Substitutions in a nanobody against a Desulfurella DUF1844 protein

The surface covered by the binder was mostly helical, with a loop at one side. It mixed small, aliphatic and aromatic side chains with many charged ones, chiefly acidic. It belonged to a DUF1844 domain-containing protein from Desulfurella, and the sequence used may be just one domain of that protein. The binder was a nanobody (VHH) of 126 residues.

Target sequence: MTFEEFILSVAGGAYVQLGIVEDPFDNTKKIDLDMAKASIELLEMLKEKTKNNLTKDEQDLIDSIIYDLNEKYNEKQNKQVRQ

Starting nanobody: EVQLVESGGGLVQPGGSLRLSCAASGRTSSIASMAWFRQAPGQEREFVAGIRLFDDSTLYADSVRGRFTNSRDNSKNTLYLQMNSLRAEDTAVYYCAAGRTLDIEDLRKPEKFTYWGQGTLVTVSS

Predicted starting complex, target first:
Amino acid sequence: MTFEEFILSVAGGAYVQLGIVEDPFDNTKKIDLDMAKASIELLEMLKEKTKNNLTKDEQDLIDSIIYDLNEKYNEKQNKQVRQ
Amino acid sequence: EVQLVESGGGLVQPGGSLRLSCAASGRTSSIASMAWFRQAPGQEREFVAGIRLFDDSTLYADSVRGRFTNSRDNSKNTLYLQMNSLRAEDTAVYYCAAGRTLDIEDLRKPEKFTYWGQGTLVTVSS
Repeated sequence: MTFEEFILSVAGGAYVQLGIVEDPFDNTKKIDLDMAKASIELLEMLKEKTKNNLTKDEQDLIDSIIYDLNEKYNEKQNKQVRQ
Repeated sequence: EVQLVESGGGLVQPGGSLRLSCAASGRTSSIASMAWFRQAPGQEREFVAGIRLFDDSTLYADSVRGRFTNSRDNSKNTLYLQMNSLRAEDTAVYYCAAGRTLDIEDLRKPEKFTYWGQGTLVTVSS
């Protein structure tokens, strides 16, 4: 398993938890913001622990994934606040 | 780094067919999505078709739905665009793009793609 494959696997889980990708076990879209945030925080921790130790492609991948997941998280959080 | 090379463009009559290929090479494990965009002279780049690589979910622009089909050969990291029932308004430079998004609706957004090919010209003319 490469670093990129691992990052995309964690990201895939976060997208499921954000309701963007269907849960592979029941084919439903459900939102679990607490779990999604935990997955994003995991990626942020990996980015910090690997600081100055990644190739350009690896750095670009984890940066773009974290950016997109945070953007999607904020969109989903804003929708839940509107009751 | 990922390199994308398009091929298969050319001149074709209205109603004809053409198949475009986009070969990806390099660190292809870093991409999660691929798409075709097109740009006619004086126009903005327009989304044509896209695919999310982990499940092959596809999205098509309304203007090409039913006429164009994405497919790919995972063993060769190659994306294909089969274009049928071609019309004059399909004339454009077609670009292959690759990115990291897993949100199918983001396939429409050129800013979500990190890697771009040089383009291949498709001309549909009598």

Every structure and binding outcome described here was computed, and none was measured. Residues are numbered sequentially along each chain, not by an antibody scheme. Each mutant was made from the best design up to that point, called the baseline, and compared with it.

1. The F54I, S57K mutant, altered in CDR2, was predicted to bind the target more tightly than the starting nanobody. The starting design had no reliable modelled position on the target, so there were no earlier contacts to compare. In the mutant, Ile54 lay against the target's Val21, and Lys57 formed a salt bridge with the target's Glu22. A hydrophobic side chain and a positive one plausibly suited these neighbouring loop residues, although their contributions could not be separated. Both substitutions entered the baseline.

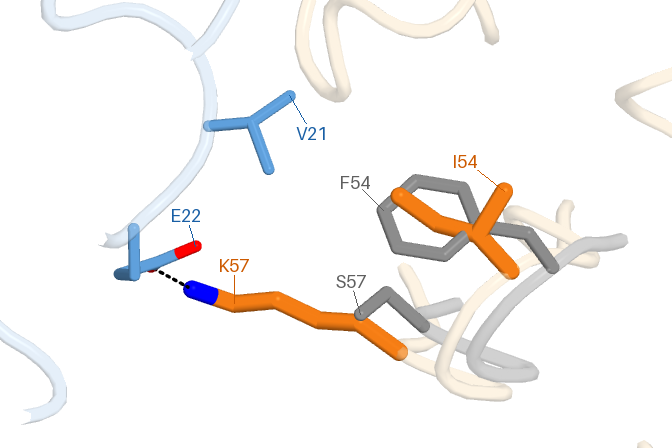
F54I and S57K near the target's Val21 and Glu22, with old side chains in gray, new ones in orange and target residues in blue. These views use one predicted model apiece and draw its polar contacts as dashes; the text goes by what most predictions agree on, which may be fewer bonds.

2. With L102F in CDR3, binding was expected to increase greatly relative to the baseline. Leu102 had rested on the target's Tyr15. Phe102 kept that contact and also reached Leu8, Ala11, Gly12 and Val21 of the target. Alanine and glycine leave a shallow space on a helix, and a flat aromatic ring probably filled it better than a branched leucine. The gain came even though the binder's Arg27 lost a salt bridge to the target's Glu58 and Ile54 drew away from Val21. L102F was carried forward.

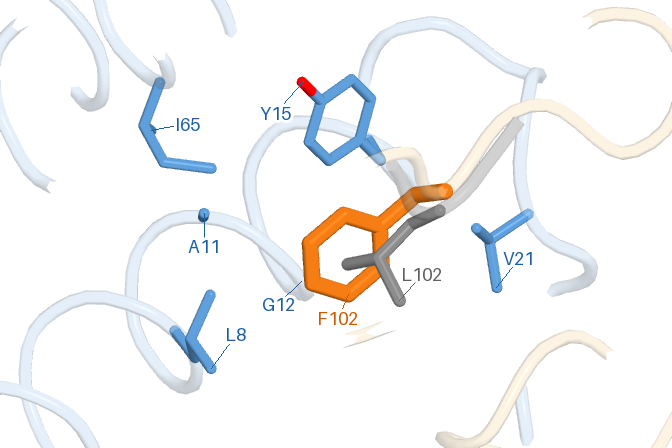
L102F with the target's Leu8, Ala11, Gly12, Tyr15, Val21 and Ile65.

3. Put simply, F102I with D103N was predicted to make the nanobody stick far less tightly. In the baseline, Phe102 covered the hydrophobic patch around the target's Tyr15, while Asp103 lay against the target's Ile20 and Lys72. The mutant could not be placed on the target with confidence. Losing the ring was a likely cause, but removing a negative charge beside a lysine may also have mattered. Neither substitution was kept.

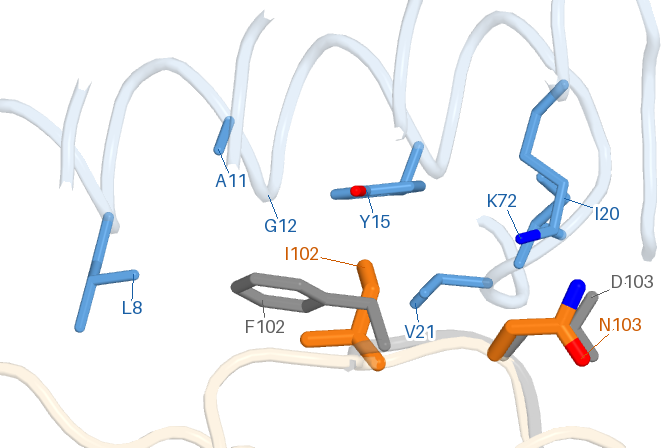
F102I and D103N laid onto the earlier design's pose, with the target's Leu8, Ala11, Gly12, Tyr15, Ile20, Val21 and Lys72.

4. The R100W, D103V mutant was predicted to bind much less tightly than the baseline. Arg100 had touched the target's Leu61, and Trp100 extended along that helix to Ser64, Ile65 and Asp68. Val103 retained the aspartate's contacts with the target's Ile20 and Lys72 and added Tyr15. Phe102, however, lost touch with the target's Ala11. The added hydrophobic surface may have come at the price of useful charges or a well-seated ring. The baseline was unchanged.

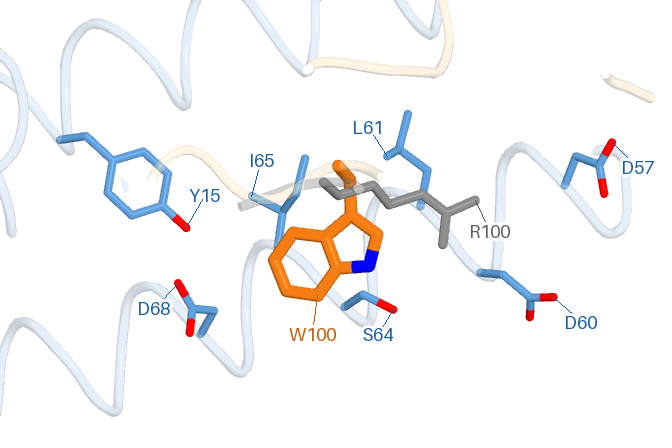
R100W with the target's Tyr15, Asp57, Asp60, Leu61, Ser64, Ile65 and Asp68.

5. Once R52S and I54P were introduced into CDR2, binding was expected to fall sharply. Arg52 had hydrogen-bonded to the backbone of the target's Ile20, lain against Val21 and formed a salt bridge with Glu22. Ile54 had only grazed the target's Gly12. Neither Ser52 nor Pro54 made a lasting contact, and the binder's Asp55 no longer sat near the like charge of Glu22. Serine was probably too short to replace arginine's hold on the target loop, though proline could also have distorted CDR2. The mutant was set aside.

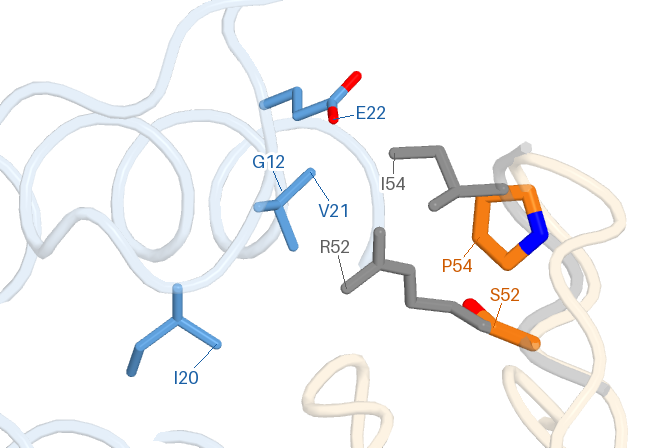
R52S and I54P with the target's Gly12, Ile20, Val21 and Glu22.

6. I31L in CDR1 together with T101I in CDR3 made the nanobody stick more tightly, according to the prediction. Position 31 only brushed the target's Leu8 before and after, and position 101 had no persistent contact in either form. These contacts did not explain the gain. An effect on the shape of the binder's own loops was possible but unproven. Both substitutions joined the baseline.

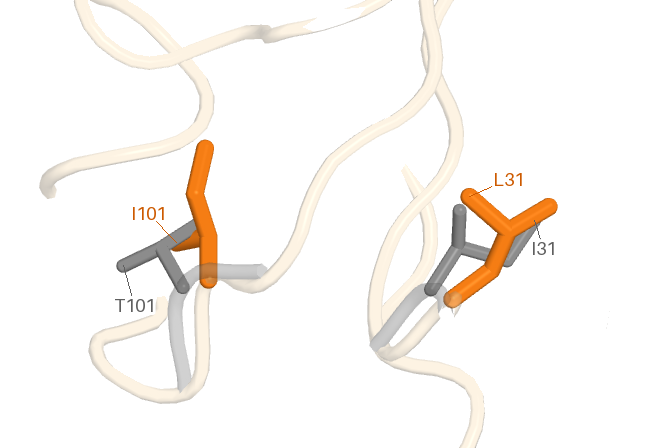
I31L and T101I, with no target residue near enough to be drawn.

7. The S29L, I54T mutant had much weaker predicted binding than the baseline. Ser29 in CDR1 had sat against the target's Glu5, whereas Leu29 only skimmed Glu5 and Leu8. Position 54 had no stable contact as either isoleucine or threonine. Phe102 also lost its contact with the target's Val21. A small polar residue may have suited the acidic edge better than leucine, but an indirect effect of Thr54 could not be excluded. Both substitutions were dropped.

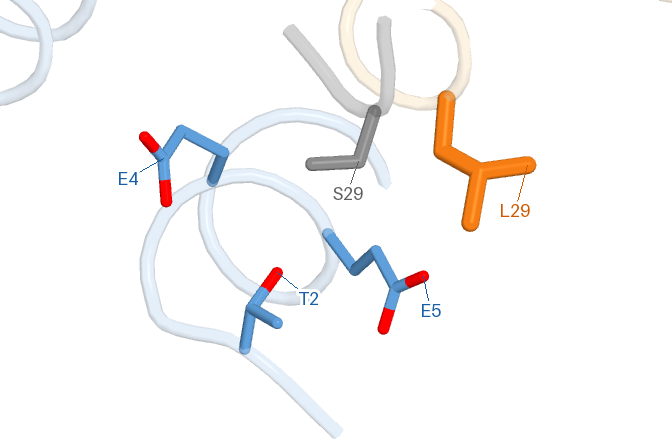
S29L with the target's Thr2, Glu4 and Glu5.

8. With I54A and R100I, binding was expected to decrease relative to the baseline. Ala54, like the isoleucine before it, stayed clear of the target. Ile100 kept arginine's contact with the target's Leu61 and added Leu8 and Ile65. As with Trp100, wider hydrophobic contact brought no net benefit in the pair tested. Arginine's charge may have been useful near so acidic a surface, or Ile54 may have supported its own loop. The baseline stood.

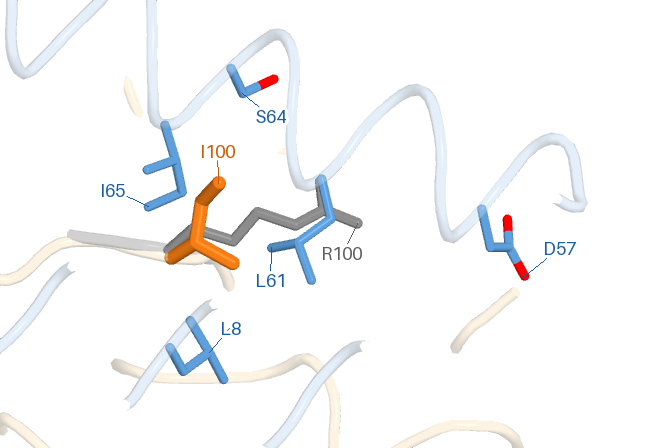
R100I with the target's Leu8, Asp57, Leu61, Ser64 and Ile65.

9. In short, S30V with F102M was predicted to make the nanobody stick less tightly. Ser30 had rested on the target's Glu4, which Val30 hardly reached. Phe102 in this baseline touched the target's Leu8, Ala11, Gly12, Tyr15, Val21 and Ile65, but Met102 held only Tyr15 and Val21. The binder's Arg52 gained a hydrogen bond to the target's Ile20 backbone while leaving Val21, and Ser29 came away from the target's Glu5. A slender, flexible methionine apparently covered the patch less well than the ring, although Val30 may have shared the blame. Neither was retained.

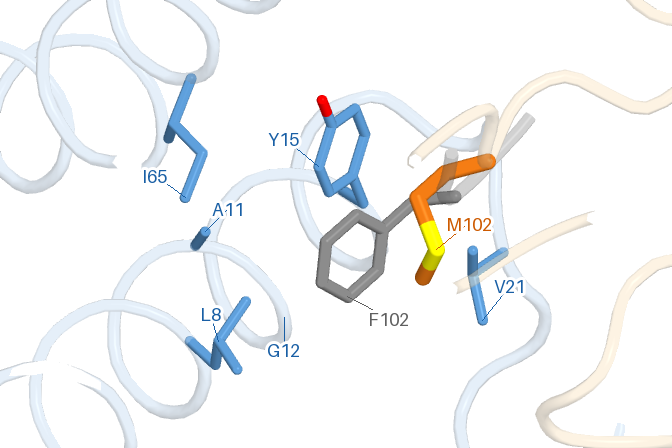
F102M with the target's Leu8, Ala11, Gly12, Tyr15, Val21 and Ile65.

10. The K57S, R100K mutant was predicted to bind far less tightly than the baseline. It gave no dependable binding arrangement, so neither the Lys57 salt bridge to the target's Glu22 nor the Arg100 contact with the target's Leu61 had a counterpart. Position 57 had returned to the serine of the starting design, which had also lacked a reliable placement. That suggested a role for the salt bridge, but lysine might also have been a poor stand-in for Arg100. The baseline was kept.

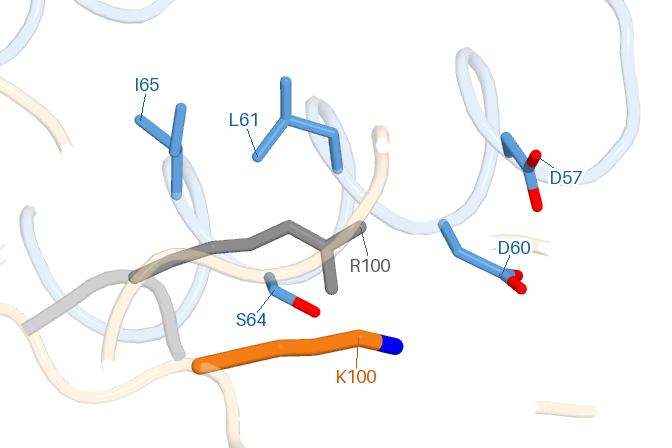
R100K with the target's Asp57, Asp60, Leu61, Ser64 and Ile65.

11. Once R27W and F102I were combined, binding was expected to drop steeply. Arg27 in CDR1 had formed salt bridges with the target's Glu4 and Glu58. Trp27 instead hydrogen-bonded to Glu4 and lay against the target's Glu4, Asp57, Glu58 and Leu61. Ile102 touched only the target's Tyr15. Elsewhere, the binder's Ser29 shifted from Glu5 to Glu4, gaining a hydrogen bond, and Arg52 left Val21. The shrunken contact at 102 was a plausible cause, since the earlier Ile102 mutant had also fared badly. The pair was not adopted.

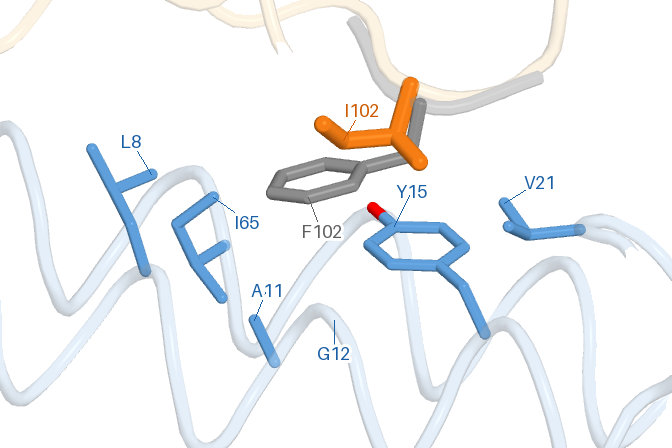
F102I with the target's Leu8, Ala11, Gly12, Tyr15, Val21 and Ile65.

12. S30H alone was predicted to make the nanobody stick much less tightly. His30 lay against the target's Glu4 just as serine had, but Phe102 lost contact with the target's Ala11. Perhaps the larger side chain nudged the binder and disturbed the ring's seating, though so small a change in contacts hardly accounted for the size of the loss. Ser30 stayed.

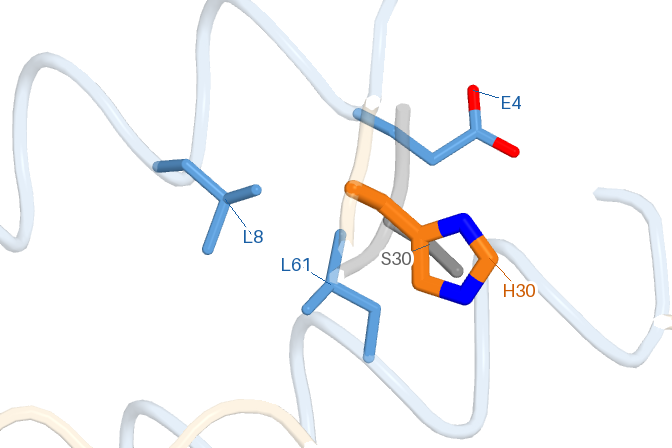
S30H with the target's Glu4, Leu8 and Leu61.

13. The R27N mutant was predicted to bind about as tightly as the baseline. The salt bridges from Arg27 to the target's Glu4 and Glu58 gave way to a hydrogen bond from Asn27 to Glu4. Salt bridges at an exposed edge often contribute little, because water competes for both charges, and that may have applied here. The result also made the lost charge an unlikely explanation for the R27W, F102I outcome. With no gain, the baseline kept Arg27.

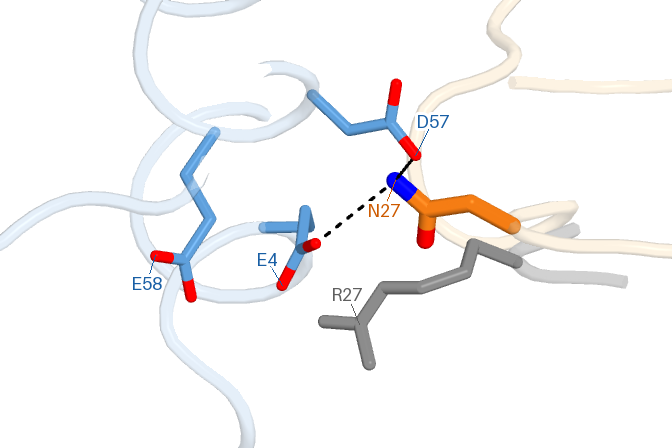
R27N with the target's Glu4, Asp57 and Glu58.

14. With R52K and F102W, binding was expected to decrease markedly. Lys52 lost arginine's salt bridge to the target's Glu22 and only grazed Val21. Trp102 touched the target's Leu8, Gly12 and Tyr15, but no longer Ala11, Val21 or Ile65. The binder's Ser29 also left Glu5, and its Asp55 moved away from Glu22. Both substitutions preserved the chemical class, yet lysine lacks arginine's broad hydrogen-bonding tip, and tryptophan may have been too large for the patch. Either could have caused the loss, and neither was kept.

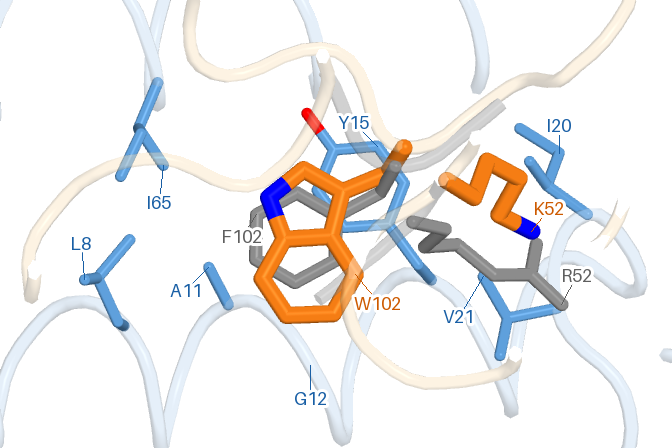
F102W and R52K with the target's Leu8, Ala11, Gly12, Tyr15, Ile20, Val21 and Ile65.

15. Put simply, S30I with F102L was predicted to loosen the nanobody's hold greatly. Ile30 rested on the target's Glu4 as serine had. Leu102 fell back to touching only the target's Tyr15, and Arg52 lost its contact with the target's Val21. This reversed the second mutant's large gain at 102, so leucine probably explained much of the loss, with bulk at position 30 perhaps adding to it. The baseline remained.

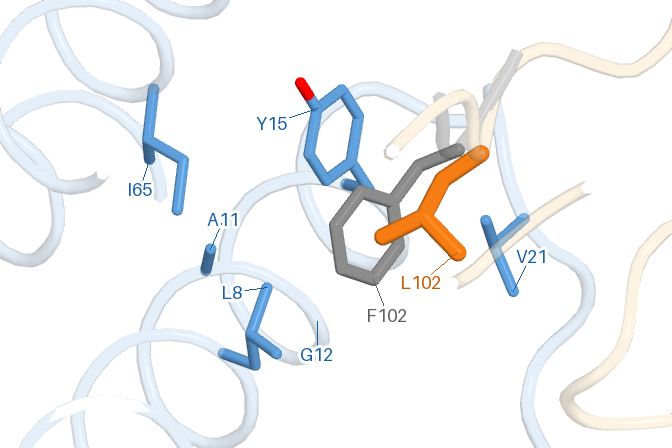
F102L with the target's Leu8, Ala11, Gly12, Tyr15, Val21 and Ile65.

16. The S29P, K57R mutant was predicted to bind less tightly than the baseline. Pro29 exchanged serine's close contact with the target's Glu5 for glancing ones with Thr2, Glu4, Glu5 and Leu8. Arg57 preserved the salt bridge to the target's Glu22, lay against that residue and added a hydrogen bond to the target's Asn27. Since position 57 lost no contact, the proline seemed the likelier cause, though it was not tested alone. Neither substitution was carried forward.

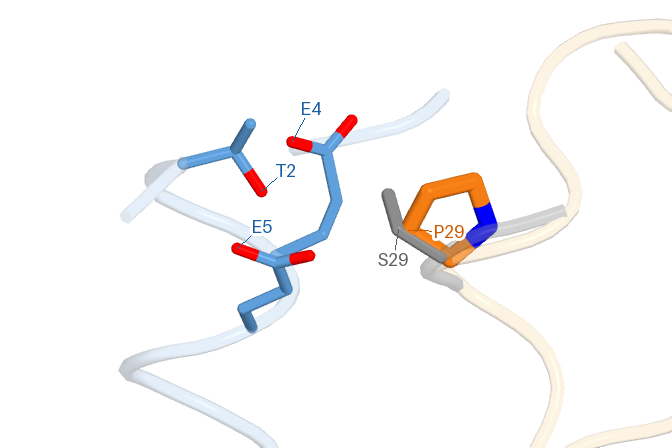
S29P with the target's Thr2, Glu4 and Glu5.

The best design overall was the sixth mutant, carrying I31L, F54I, S57K, T101I and L102F. It had a confidently modelled interface and was predicted to bind far more tightly than the starting nanobody.

Final nanobody: EVQLVESGGGLVQPGGSLRLSCAASGRTSSLASMAWFRQAPGQEREFVAGIRLIDDKTLYADSVRGRFTNSRDNSKNTLYLQMNSLRAEDTAVYYCAAGRIFDIEDLRKPEKFTYWGQGTLVTVSS

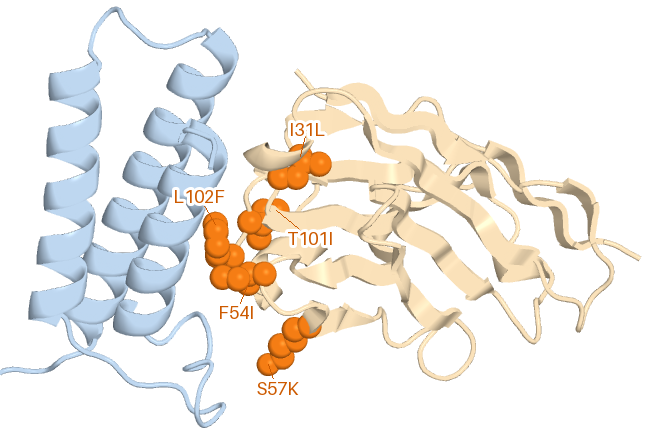
The final complex, with the target in pale blue, the binder in pale orange and the side chains that differ from the start as orange spheres.

Above all, the predictions favored phenylalanine at binder position 102, over the patch formed by the target's Leu8, Ala11, Gly12, Tyr15, Val21 and Ile65. Leucine was much poorer in a direct comparison, and mutants containing isoleucine, methionine or tryptophan there all lost ground, albeit alongside other substitutions. Next came positive side chains facing the target's Glu22: arginine at 52, which also lay on Val21, and lysine at 57. Paired substitutions gave tentative support to keeping Arg100 on the target's Leu61 and Asp103 beside its Ile20 and Lys72. The final model also had salt bridges from the binder's Asp106 to the target's Lys72 and from its Lys112 to the target's Asp68 and Glu71, but those positions were never varied.

Along the target's Glu4 and Glu5, the predictions favored small polar serines at binder positions 29 and 30, while position 27 accepted asparagine as readily as arginine. Leu31 and Ile101 were favored as a pair, for reasons the contacts did not reveal. The changes to avoid, on this computed evidence, were replacing the ring at 102, weakening the contacts with Glu22, adding bulk at 30, and trading the charged CDR3 side chains for hydrophobic ones merely to touch more of the target.